# Designing a minibinder for a Deinococcus DUF559 protein

The target is a DUF559 domain-containing protein from Deinococcus.

Target sequence: MPGLSQAIQHAEAQEDIGSVLAAQLDAAGLRYIREHRFLPPRKWRLDYFFPERQLAVELEGINHRKRDRYGRDLEKYNAAATAGLTLLRFTAVQVHDETALREIAAFLEVQL

Starting binder: SEEFLEALLLKAYLIEKKGDDEKAIELYEKLVEISDELSDEAYENGKKFEDYIYEYFADVAEESIEKLKKKLKKKKKQ

The predicted pose of the binder on its target:
Amino acid sequence: MPGLSQAIQHAEAQEDIGSVLAAQLDAAGLRYIREHRFLPPRKWRLDYFFPERQLAVELEGINHRKRDRYGRDLEKYNAAATAGLTLLRFTAVQVHDETALREIAAFLEVQL
Amino acid sequence: SEEFLEALLLKAYLIEKKGDDEKAIELYEKLVEISDELSDEAYENGKKFEDYIYEYFADVAEESIEKLKKKLKKKKKQ
């Protein structure tokens, strides 16, 4: 039966995806800011922010697409676009197969 | 709190195991409502770890509701 232990494991798995991407970015020598608040006083935070090219990167949650969350994400993402940021979104699969790293590097005009 | 969500999940699960599917659905629906409220609050405040926990409880409850509603639909066809 699912319970709090499984909920914590789920949350840890989501954080692990971010750790994988961070390690890839570090190994590639790319500079980024984690958990960047781009529009105070709103408390929204971007998973990764690359100030050189005003790139925001968001990681999508694993396994589930919840409709009630879609509207919240749209508001945040539209606000990022209106603030002049370019937004890229990646799944866990795209992090693990290095698609995310390659697309980020391409946008930043960095050779891997 | 996460402990409250776990207690409500356990209660709904025990009622389901006793065969009271309609009551179990009611409890799982309450769990979804509370989990979604907590998730929205965590999201707005940038508390991602807590948000992932609350999402998990909502997802599990929704899965259980779907399963039970299919079970009840089959019973009504009999």
């Amino acid at each position: 039966m699912p319970g709090l232990s499984q909920a914590i494991q789920h949350a840890e798995a989501q954080e692990d995806i971010g750790s994988v991407l961070a390690a890839q970015l570090d190994a590639a020598g790319l500079r980024y800011i984690r958990e960047h608040r781009f529009l105070p006083p709103r408390k929204w935070r971007l998973d990764y922010f690359f100030p050189e090219r005003q790139l925001a990167v968001e990681l999508e949650g694993i396994n589930h697409r919840k409709r009630d969350r879609y509207g919240r994400d749209l508001e945040k993402y539209n606000a990022a676009a209106t603030a002049g940021l370019t937004l890229l979104r990646f799944t866990a699969v795209q992090v693990h197969d290095e698609t995310a790293l390659r697309e980020i590097a391409a946008f930043l005009e960095v050779q891997l | 709190s996460e402990e409250f969500l776990e207690a409500l999940l356990l209660k709904a699960y025990l009622i389901e195991k006793k065969g009271d599917d309609e009551k179990a659905i009611e409890l799982y629906e309450k769990l979804v409502e509370i989990s979604d409220e907590l998730s929205d609050e965590a999201y707005e405040n940038g508390k991602k770890f807590e948000d992932y926990i609350y999402e998990y409880f909502a997802d599990v409850a929704e899965e259980s509701i779907e399963k039970l509603k299919k079970k009840l639909k089959k019973k009504k066809k009999q």

All structures and outcomes here are computed rather than measured, so every statement about binding is a prediction from a modeled interface.

## Round 1: Tyr13Trp/Tyr56Leu

What happens when one binder tyrosine becomes a larger aromatic and another loses its ring?

Result: Predicted binding is far weaker, and the starting design remains the parent, the design on which new mutations are made. In it, Tyr13 in helix 1 touches target Met1, while Tyr56 in helix 3 covers target Pro2, Gln6, Ala7 and His10. Leucine may be too small for that patch, but the variant cannot be placed reliably, and either mutation could be responsible.

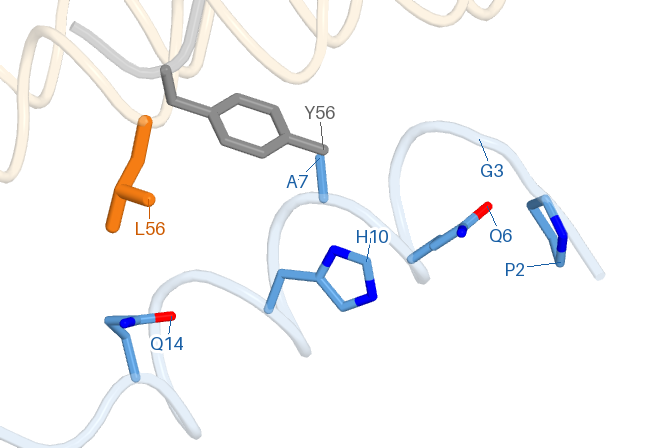
Tyr56Leu beside target Pro2, Gln6, Ala7 and His10, with the old side chain gray, the new one orange and target residues blue. Throughout, dashed lines are the polar contacts of just the one model drawn; some don't hold up in repeat predictions, and the text doesn't count them.

## Round 2: Glu2Arg/Tyr52Val/Tyr56Met/Glu62Lys

How does the binder respond to two charge reversals and two aliphatic replacements for tyrosine?

Result: It ranks far worse, with no dependable model of the complex. In the parent, Glu2 touches target Leu4, Tyr52 lies against target Ala11 and Gln14, and Glu62 grazes target Lys66. The Tyr56 ring is lost again, and a lysine at 62 could be repelled by the target's lysine.

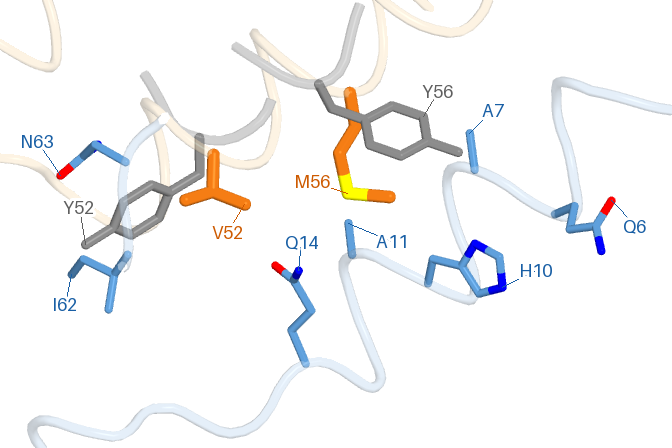
Tyr56Met and Tyr52Val near target Gln6, Ala7, His10, Ala11 and Gln14.

## Round 3: Tyr43Ser/Lys48Leu/Glu55Asp/Ala58Ser

What do four substitutions across helices 2 and 3 do?

Result: The variant comes out far behind in the prediction, and its placement is uncertain. The parent's Tyr43 rests on target Arg72 and hydrogen-bonds to Asp73, a reach serine lacks. Leucine cannot keep Lys48's salt bridges to target Glu35 and Asp47, and aspartate shortens the acid that pairs with target Arg69. Ala58 has only a marginal contact.

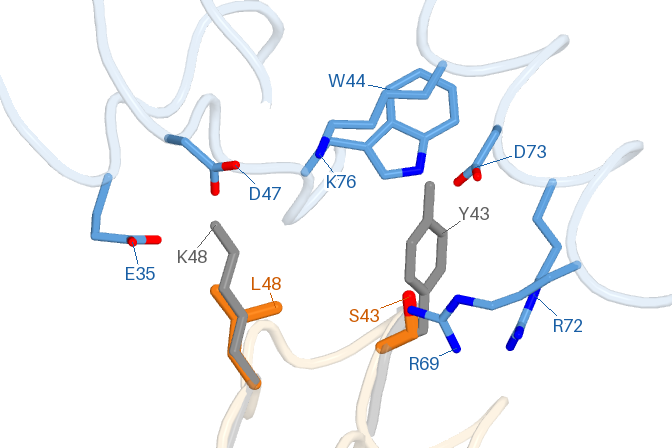
Tyr43Ser and Lys48Leu, laid onto the parent's pose, near target Glu35, Asp47, Arg72 and Asp73.

## Round 4: Gly46Glu/Glu55Leu

What if the binder's loop gains an acid while helix 3 gives one up?

Result: The pair is predicted to weaken binding greatly, and no trustworthy complex emerges. Leucine cannot form Glu55's salt bridge to target Arg69. Gly46 only skims target Lys43 and Arg45, but glycine often permits tight turns, so replacing it might also strain the loop.

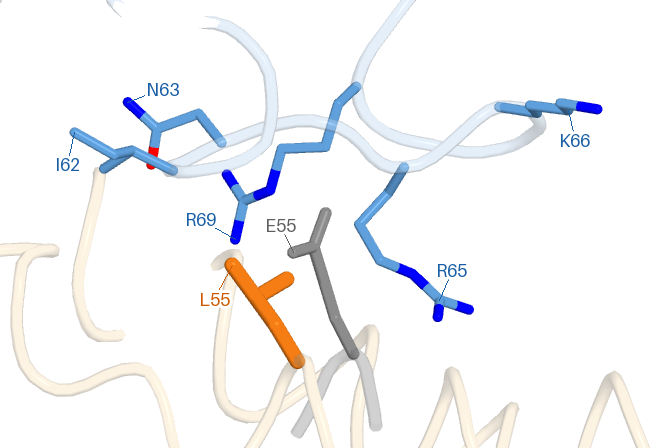
Glu55Leu near target Asn63, Arg65, Lys66 and Arg69.

## Round 5: Glu6Tyr/Phe49Ala

How does adding a ring to helix 1 and removing one from helix 3 play out?

Result: The design ranks far worse, again without a reliable binding position. The parent's Glu6 hydrogen-bonds to the backbone of target Leu4, and Phe49 spans target Ala11, Glu12 and Glu15. Tyrosine may not reproduce that bond, and alanine would leave much of the helix surface uncovered.

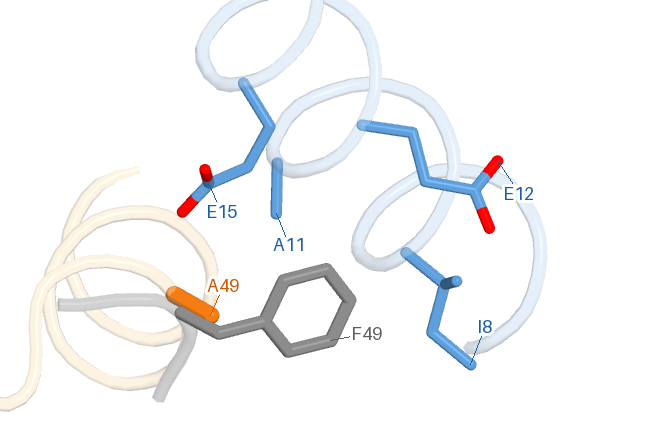
Phe49Ala facing target Ile8, Ala11, Glu12 and Glu15.

## Round 6: Tyr13Asp/Asn45Glu/Tyr52Asn/Glu66Asp

What follows from making two tyrosines small and polar, adding an acid at 45 and shortening one at 66?

Result: Predicted binding is stronger, and this variant becomes the parent. Glu45 turns a hydrogen bond with target Lys43 into a salt bridge, and binder Asp66 newly pairs with target Lys66. Binder Asp36 and Asp40 also reach target Arg67, and Ser39 bonds to target Arg72. Asp13 still touches target Met1, and Asn52 still meets target Ala11 and Gln14, so those rings appear dispensable. Better charge pairing is a plausible explanation, though no mutation is tested alone.

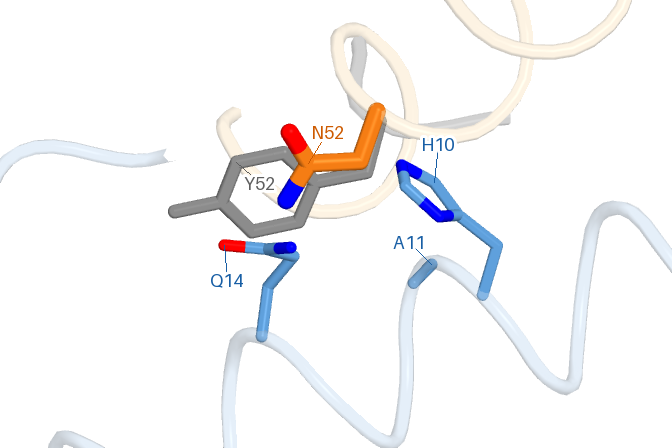
Tyr52Asn beside target His10, Ala11 and Gln14.

## Round 7: Glu2Ala/Lys67Arg

What comes of trimming a side chain in helix 1 and exchanging one base for another in helix 3?

Result: The variant ranks better, and both mutations carry forward. Ala2 largely withdraws from target Leu4 while binder Glu3 takes up that contact. Binder position 67 has no lasting contact before or after, so the interface does not readily explain the gain.

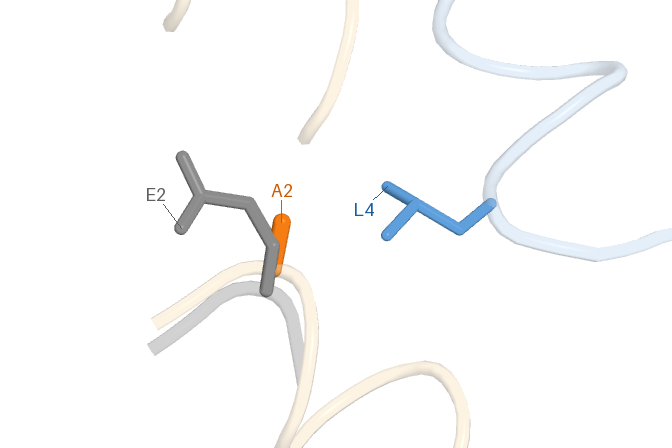
Glu2Ala next to target Leu4.

## Round 8: Glu6Asp/Asp51Thr/Asp59Gly

How does the binder fare with one acid shortened and two removed?

Result: It comes out ahead in the prediction and becomes the new parent. Asp6 keeps the hydrogen bond to the backbone of target Leu4. Thr51 gives up salt bridges to target Arg69 and Arg72, and Gly59 mostly leaves target Arg65. Meanwhile, binder Asp36 and Asp40 gain contacts with target Arg69, although Asp40 releases target Arg67. The position of an acid may matter more than the total negative charge.

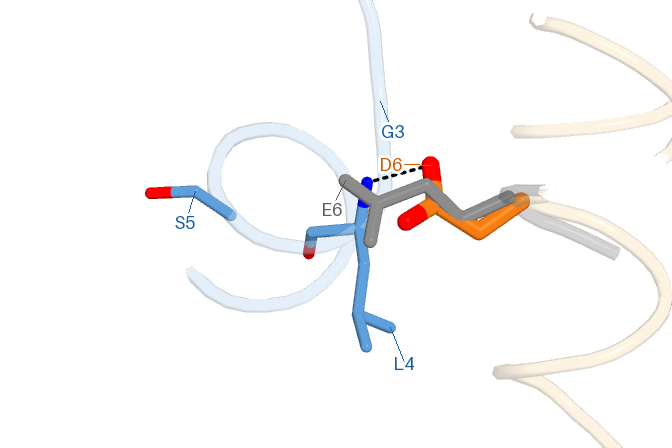
Glu6Asp near target Gly3, Leu4 and Ser5.

## Round 9: Asp40Arg/Phe49Leu

What is the effect of a charge reversal in helix 2 together with leucine at 49?

Result: Predicted binding is much weaker. Asp40 pairs with target Arg69 and Arg72, whereas Arg40 finds no stable partner, probably because like charges repel. Leu49 keeps target Ala11 but loses Glu12 and Glu15. Two separate parts of the interface suffer at once.

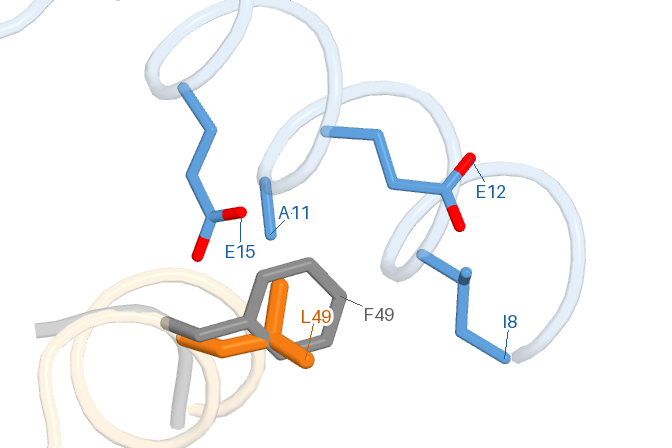
Phe49Leu opposite target Ile8, Ala11, Glu12 and Glu15.

## Round 10: Glu45Asn/Phe49Ile/Ile53Met/Gly59Gln

What happens when position 45 returns to asparagine and three side chains change in helix 3?

Result: The design falls far behind in the prediction. Asn45 loses the salt bridge to target Lys43, and Ile49 only brushes target Ala11 and Glu15. Met53 adds target Ile8 to its contact with Ala7, and Gln59 hydrogen-bonds to the backbone of target His64, but these additions apparently cannot offset the losses.

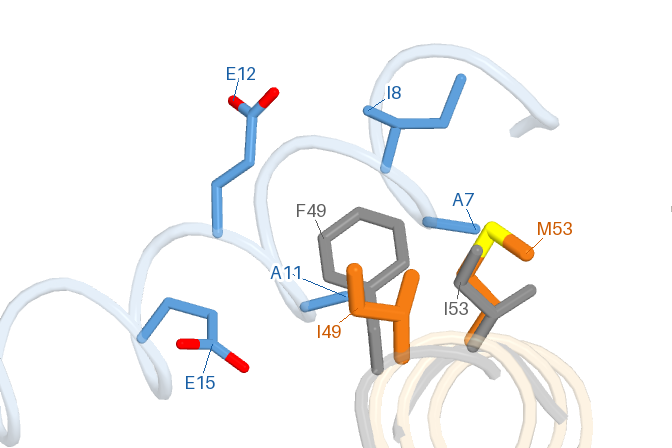
Ile53Met and Phe49Ile along target Ala7, Ile8, Ala11, Glu12 and Glu15.

## Round 11: Asp36Tyr/Phe57Gln

What if an acid in helix 2 turns aromatic and an aromatic in helix 3 turns polar?

Result: The variant ranks worse. Asp36 forms salt bridges with target Arg65, Arg67 and Arg69. Tyr36 stays against that loop and bonds to its backbone, but carries no charge. Gln57 scarcely reaches the target's Gly3, Leu4 and Ala7 patch, a nonpolar surface that Phe57 covers. Either loss could account for the drop.

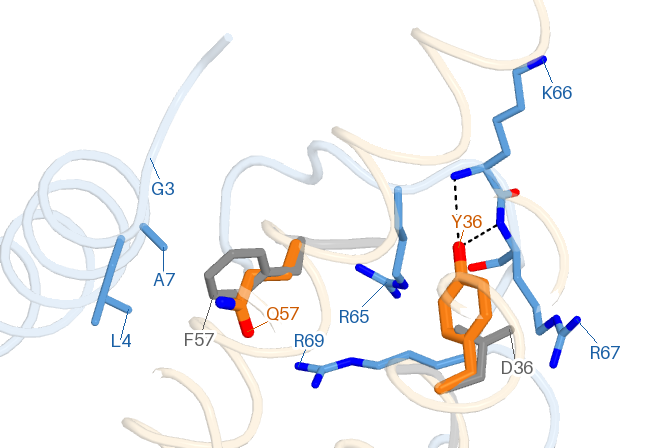
Asp36Tyr and Phe57Gln with target Gly3, Leu4, Ala7, Arg65, Arg67 and Arg69.

## Round 12: Asp36Ser/Tyr43Gln/Glu44Asp

How do three smaller side chains in helix 2 affect the design?

Result: They are predicted to weaken binding sharply. Ser36 offers a hydrogen bond to target Arg65 in place of the salt bridges. The parent's Tyr43 sits among target Trp44, Arg72, Asp73 and Lys76, whereas Gln43 only grazes Arg72. Asp44 loses the salt bridge to target Arg42, perhaps because it is too short.

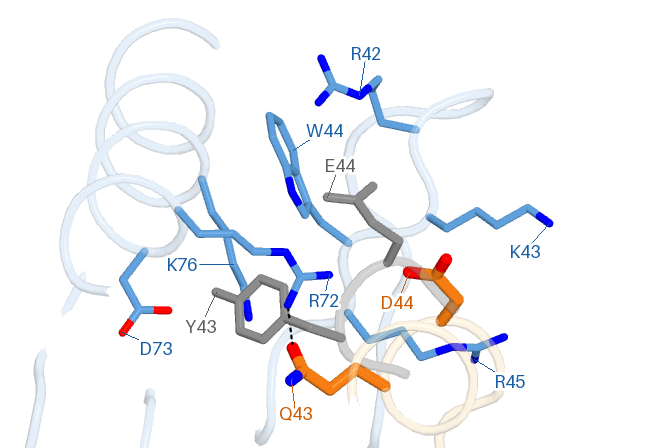
Tyr43Gln and Glu44Asp near target Arg42, Trp44, Arg72, Asp73 and Lys76.

## Round 13: Tyr43Phe/Phe49Met/Thr51Tyr/Glu55Asp

What results from rearranging the binder's aromatics while shortening the acid at 55?

Result: Predicted binding is weaker. Phe43 retains most of the ring contacts but has no hydroxyl to bond with target Asp73. Met49 reaches only target Ala11. Asp55 loses Glu55's salt bridges to target Arg65, Arg69 and Arg72, which suggests that length matters along with charge. Tyr51 gains a hydrogen bond to target Arg69, while binder Asp36 loses its hold on that arginine.

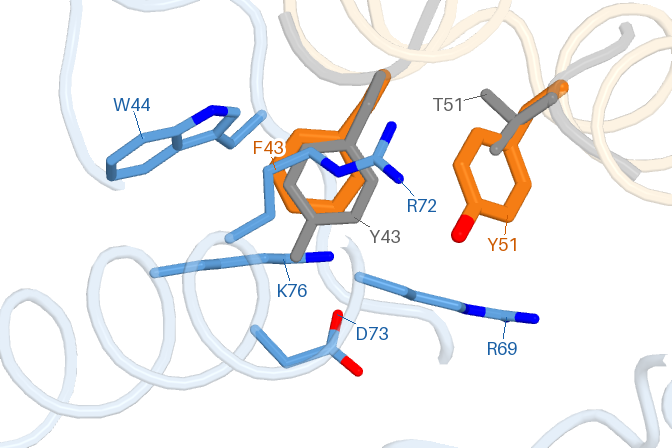
Tyr43Phe and Thr51Tyr among target Trp44, Arg69, Arg72, Asp73 and Lys76.

## Round 14: Phe49Leu/Glu55Gly/Tyr56Ile

What happens when helix 3 trades two rings and an acid for leucine, isoleucine and glycine?

Result: The design ranks far worse. Leu49 again meets only target Ala11, and Ile56 keeps target Ala7 and His10 but loses Gln6. Gly55 makes a backbone hydrogen bond to target Asn63, yet has no side chain for the arginines. Glycine may also loosen the helix.

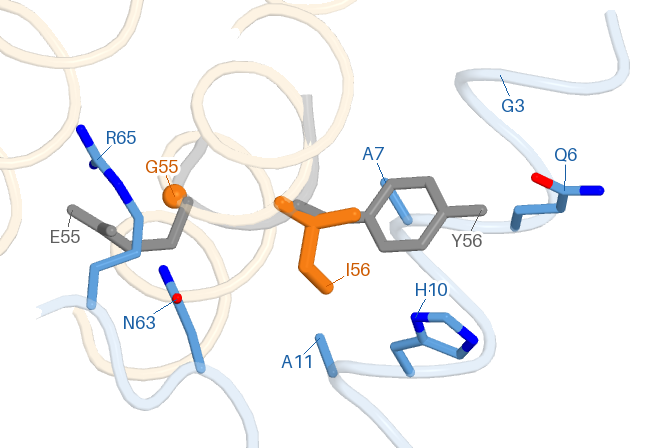
Tyr56Ile and Glu55Gly near target Gln6, Ala7, His10, Asn63 and Arg65.

## Round 15: Asp40Glu/Glu45Gln/Phe49Asn/Tyr56Met

How does the binder take a longer acid, two amides and a methionine?

Result: It comes out far behind in the prediction, and the complex cannot be modeled with confidence. Glu40 preserves the charge facing target Arg69 and Arg72, but Gln45 cannot form a salt bridge with target Lys43. Losing both Phe49 and Tyr56 probably strips much of the cover from the target's first helix.

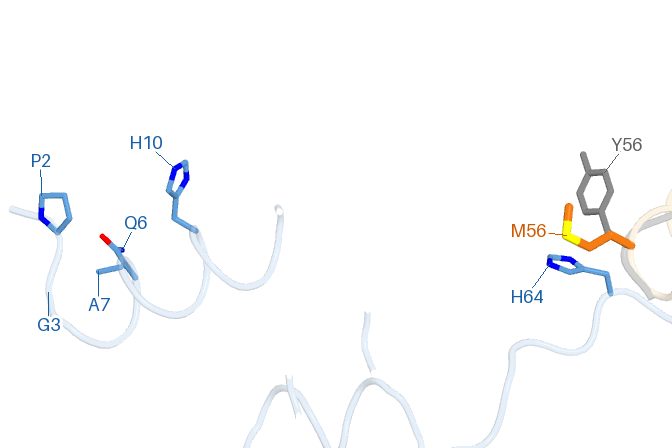
Tyr56Met beside target Pro2, Gln6, Ala7 and His10.

## Round 16: Leu10Lys/Glu62Asp

What do a lysine in helix 1 and a shorter acid in helix 3 change?

Result: Predicted binding is about the same, and the parent is kept. Lys10 gives up a faint contact with target Met1. Asp62 lets go of target Lys66 but keeps the salt bridge to target Arg65. Both positions seem to allow some variation.

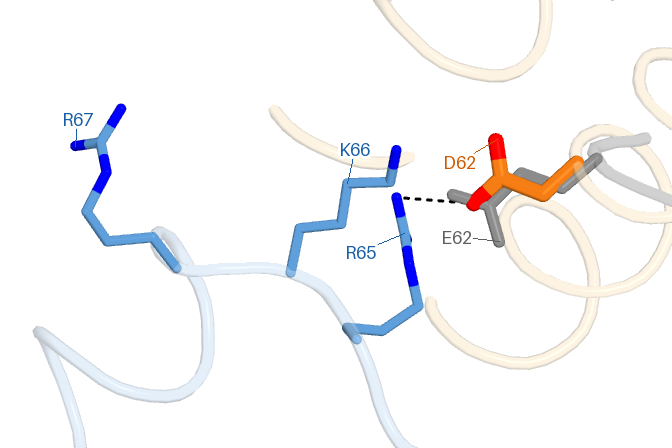
Glu62Asp near target Arg65, Lys66 and Arg67.

## Round 17: Asp6Asn/Glu45Val

What is the outcome of neutralizing one acid in helix 1 and another in helix 2?

Result: The variant ranks worse. Asn6 preserves the hydrogen bond to the backbone of target Leu4. Val45 still touches target Lys43 but cannot pair with its charge. That lost salt bridge is the more visible explanation, although the two mutations are not separated.

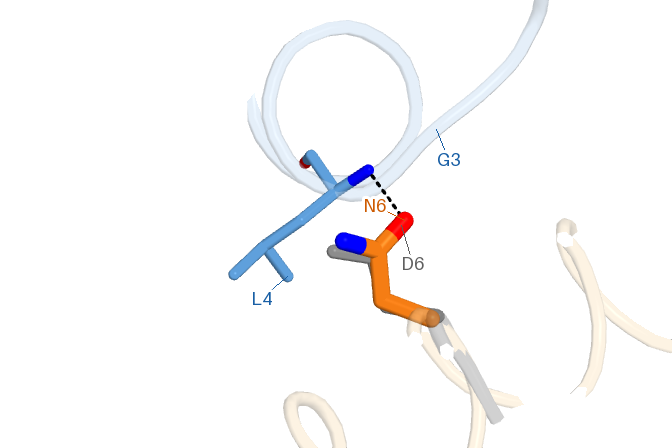
Asp6Asn next to target Gly3 and Leu4.

## Round 18: Asp21Tyr/Glu33Asp

How does helix 2 respond when one acid becomes tyrosine and another is shortened?

Result: The pair is predicted to strengthen binding, and the variant becomes the parent. Glu33 has no consistent target contact, but Asp33 forms a salt bridge with target Arg67, and binder Val32 now rests against the same arginine. Position 21 stays out of contact. The new pairing may explain the gain, though an indirect effect of Tyr21 is possible.

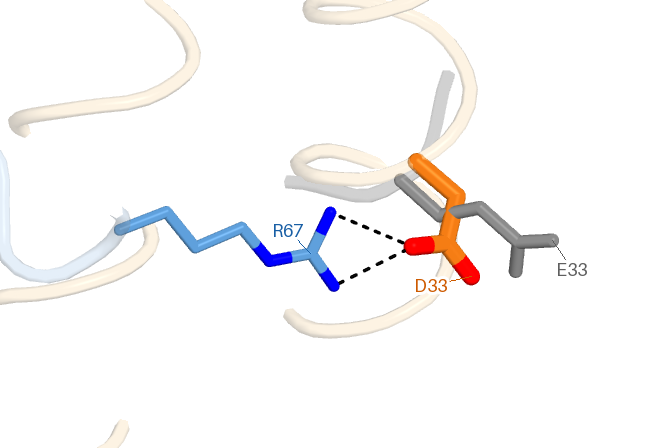
Glu33Asp beside target Arg67.

## Round 19: Val32Trp/Phe49Leu

What happens with tryptophan at 32 and leucine at 49?

Result: Predicted binding is far weaker, so the parent stays. Trp32 still contacts target Arg67, but binder Asp33 and Asp36 both lose their salt bridges to it, possibly displaced by the bulky ring. Leu49 once more loses target Glu12 and Glu15.

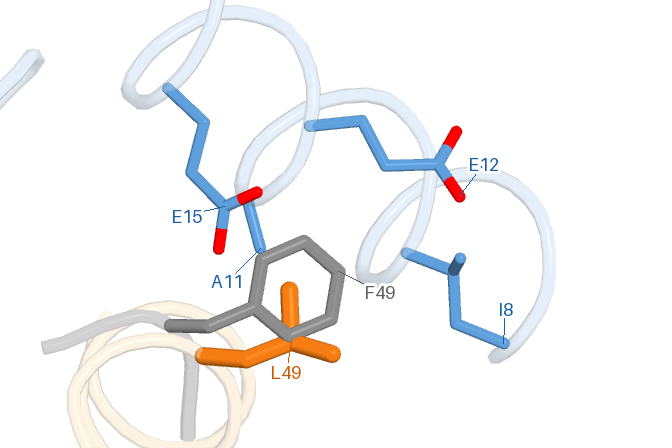
Phe49Leu facing target Ile8, Ala11, Glu12 and Glu15.

## The final design

The best design is the one from round 18, which carries the mutations of rounds 6, 7, 8 and 18. It ranks far better than the start, and its interface is predicted with confidence.

Final binder: SAEFLDALLLKADLIEKKGDYEKAIELYEKLVDISDELSDEAYEEGKKFETNIYEYFAGVAEESIDRLKKKLKKKKKQ

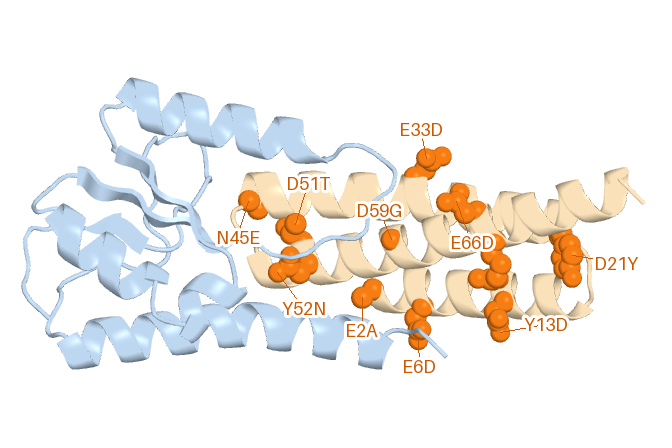
The whole final complex, with the target pale blue, the binder pale orange and side chains that differ from the start shown as orange spheres.

## What this target wants from a binder

The predictions favor aromatic cover along the target's first helix. Binder Phe49 spans target Ala11, Glu12 and Glu15, Tyr56 covers target Gln6, Ala7 and His10, and Phe57 covers target Gly3, Leu4 and Ala7. Every variant that replaces one of these rings ranks worse, though always alongside other mutations. The same holds for binder Tyr43, whose ring lies against target Trp44, Arg72 and Lys76 and whose hydroxyl bonds to Asp73.

They also favor well-placed acids opposite the target's basic residues. Binder Asp33, Asp36, Asp40, Glu55 and Glu62 engage target Arg65, Arg67, Arg69 and Arg72, while binder Glu44, Glu45 and Asp66 pair with target Arg42, Lys43 and Lys66, respectively. Length appears to matter, with glutamate favored at binder positions 44 and 55 and aspartate at 33. Small side chains are tolerated at binder positions 13, 51, 52 and 59.

The changes to avoid, according to the predictions, are removing the key rings, neutralizing binder positions 36, 45 or 55, putting a positive charge at 40, and possibly crowding target Arg67 with a bulky residue at 32.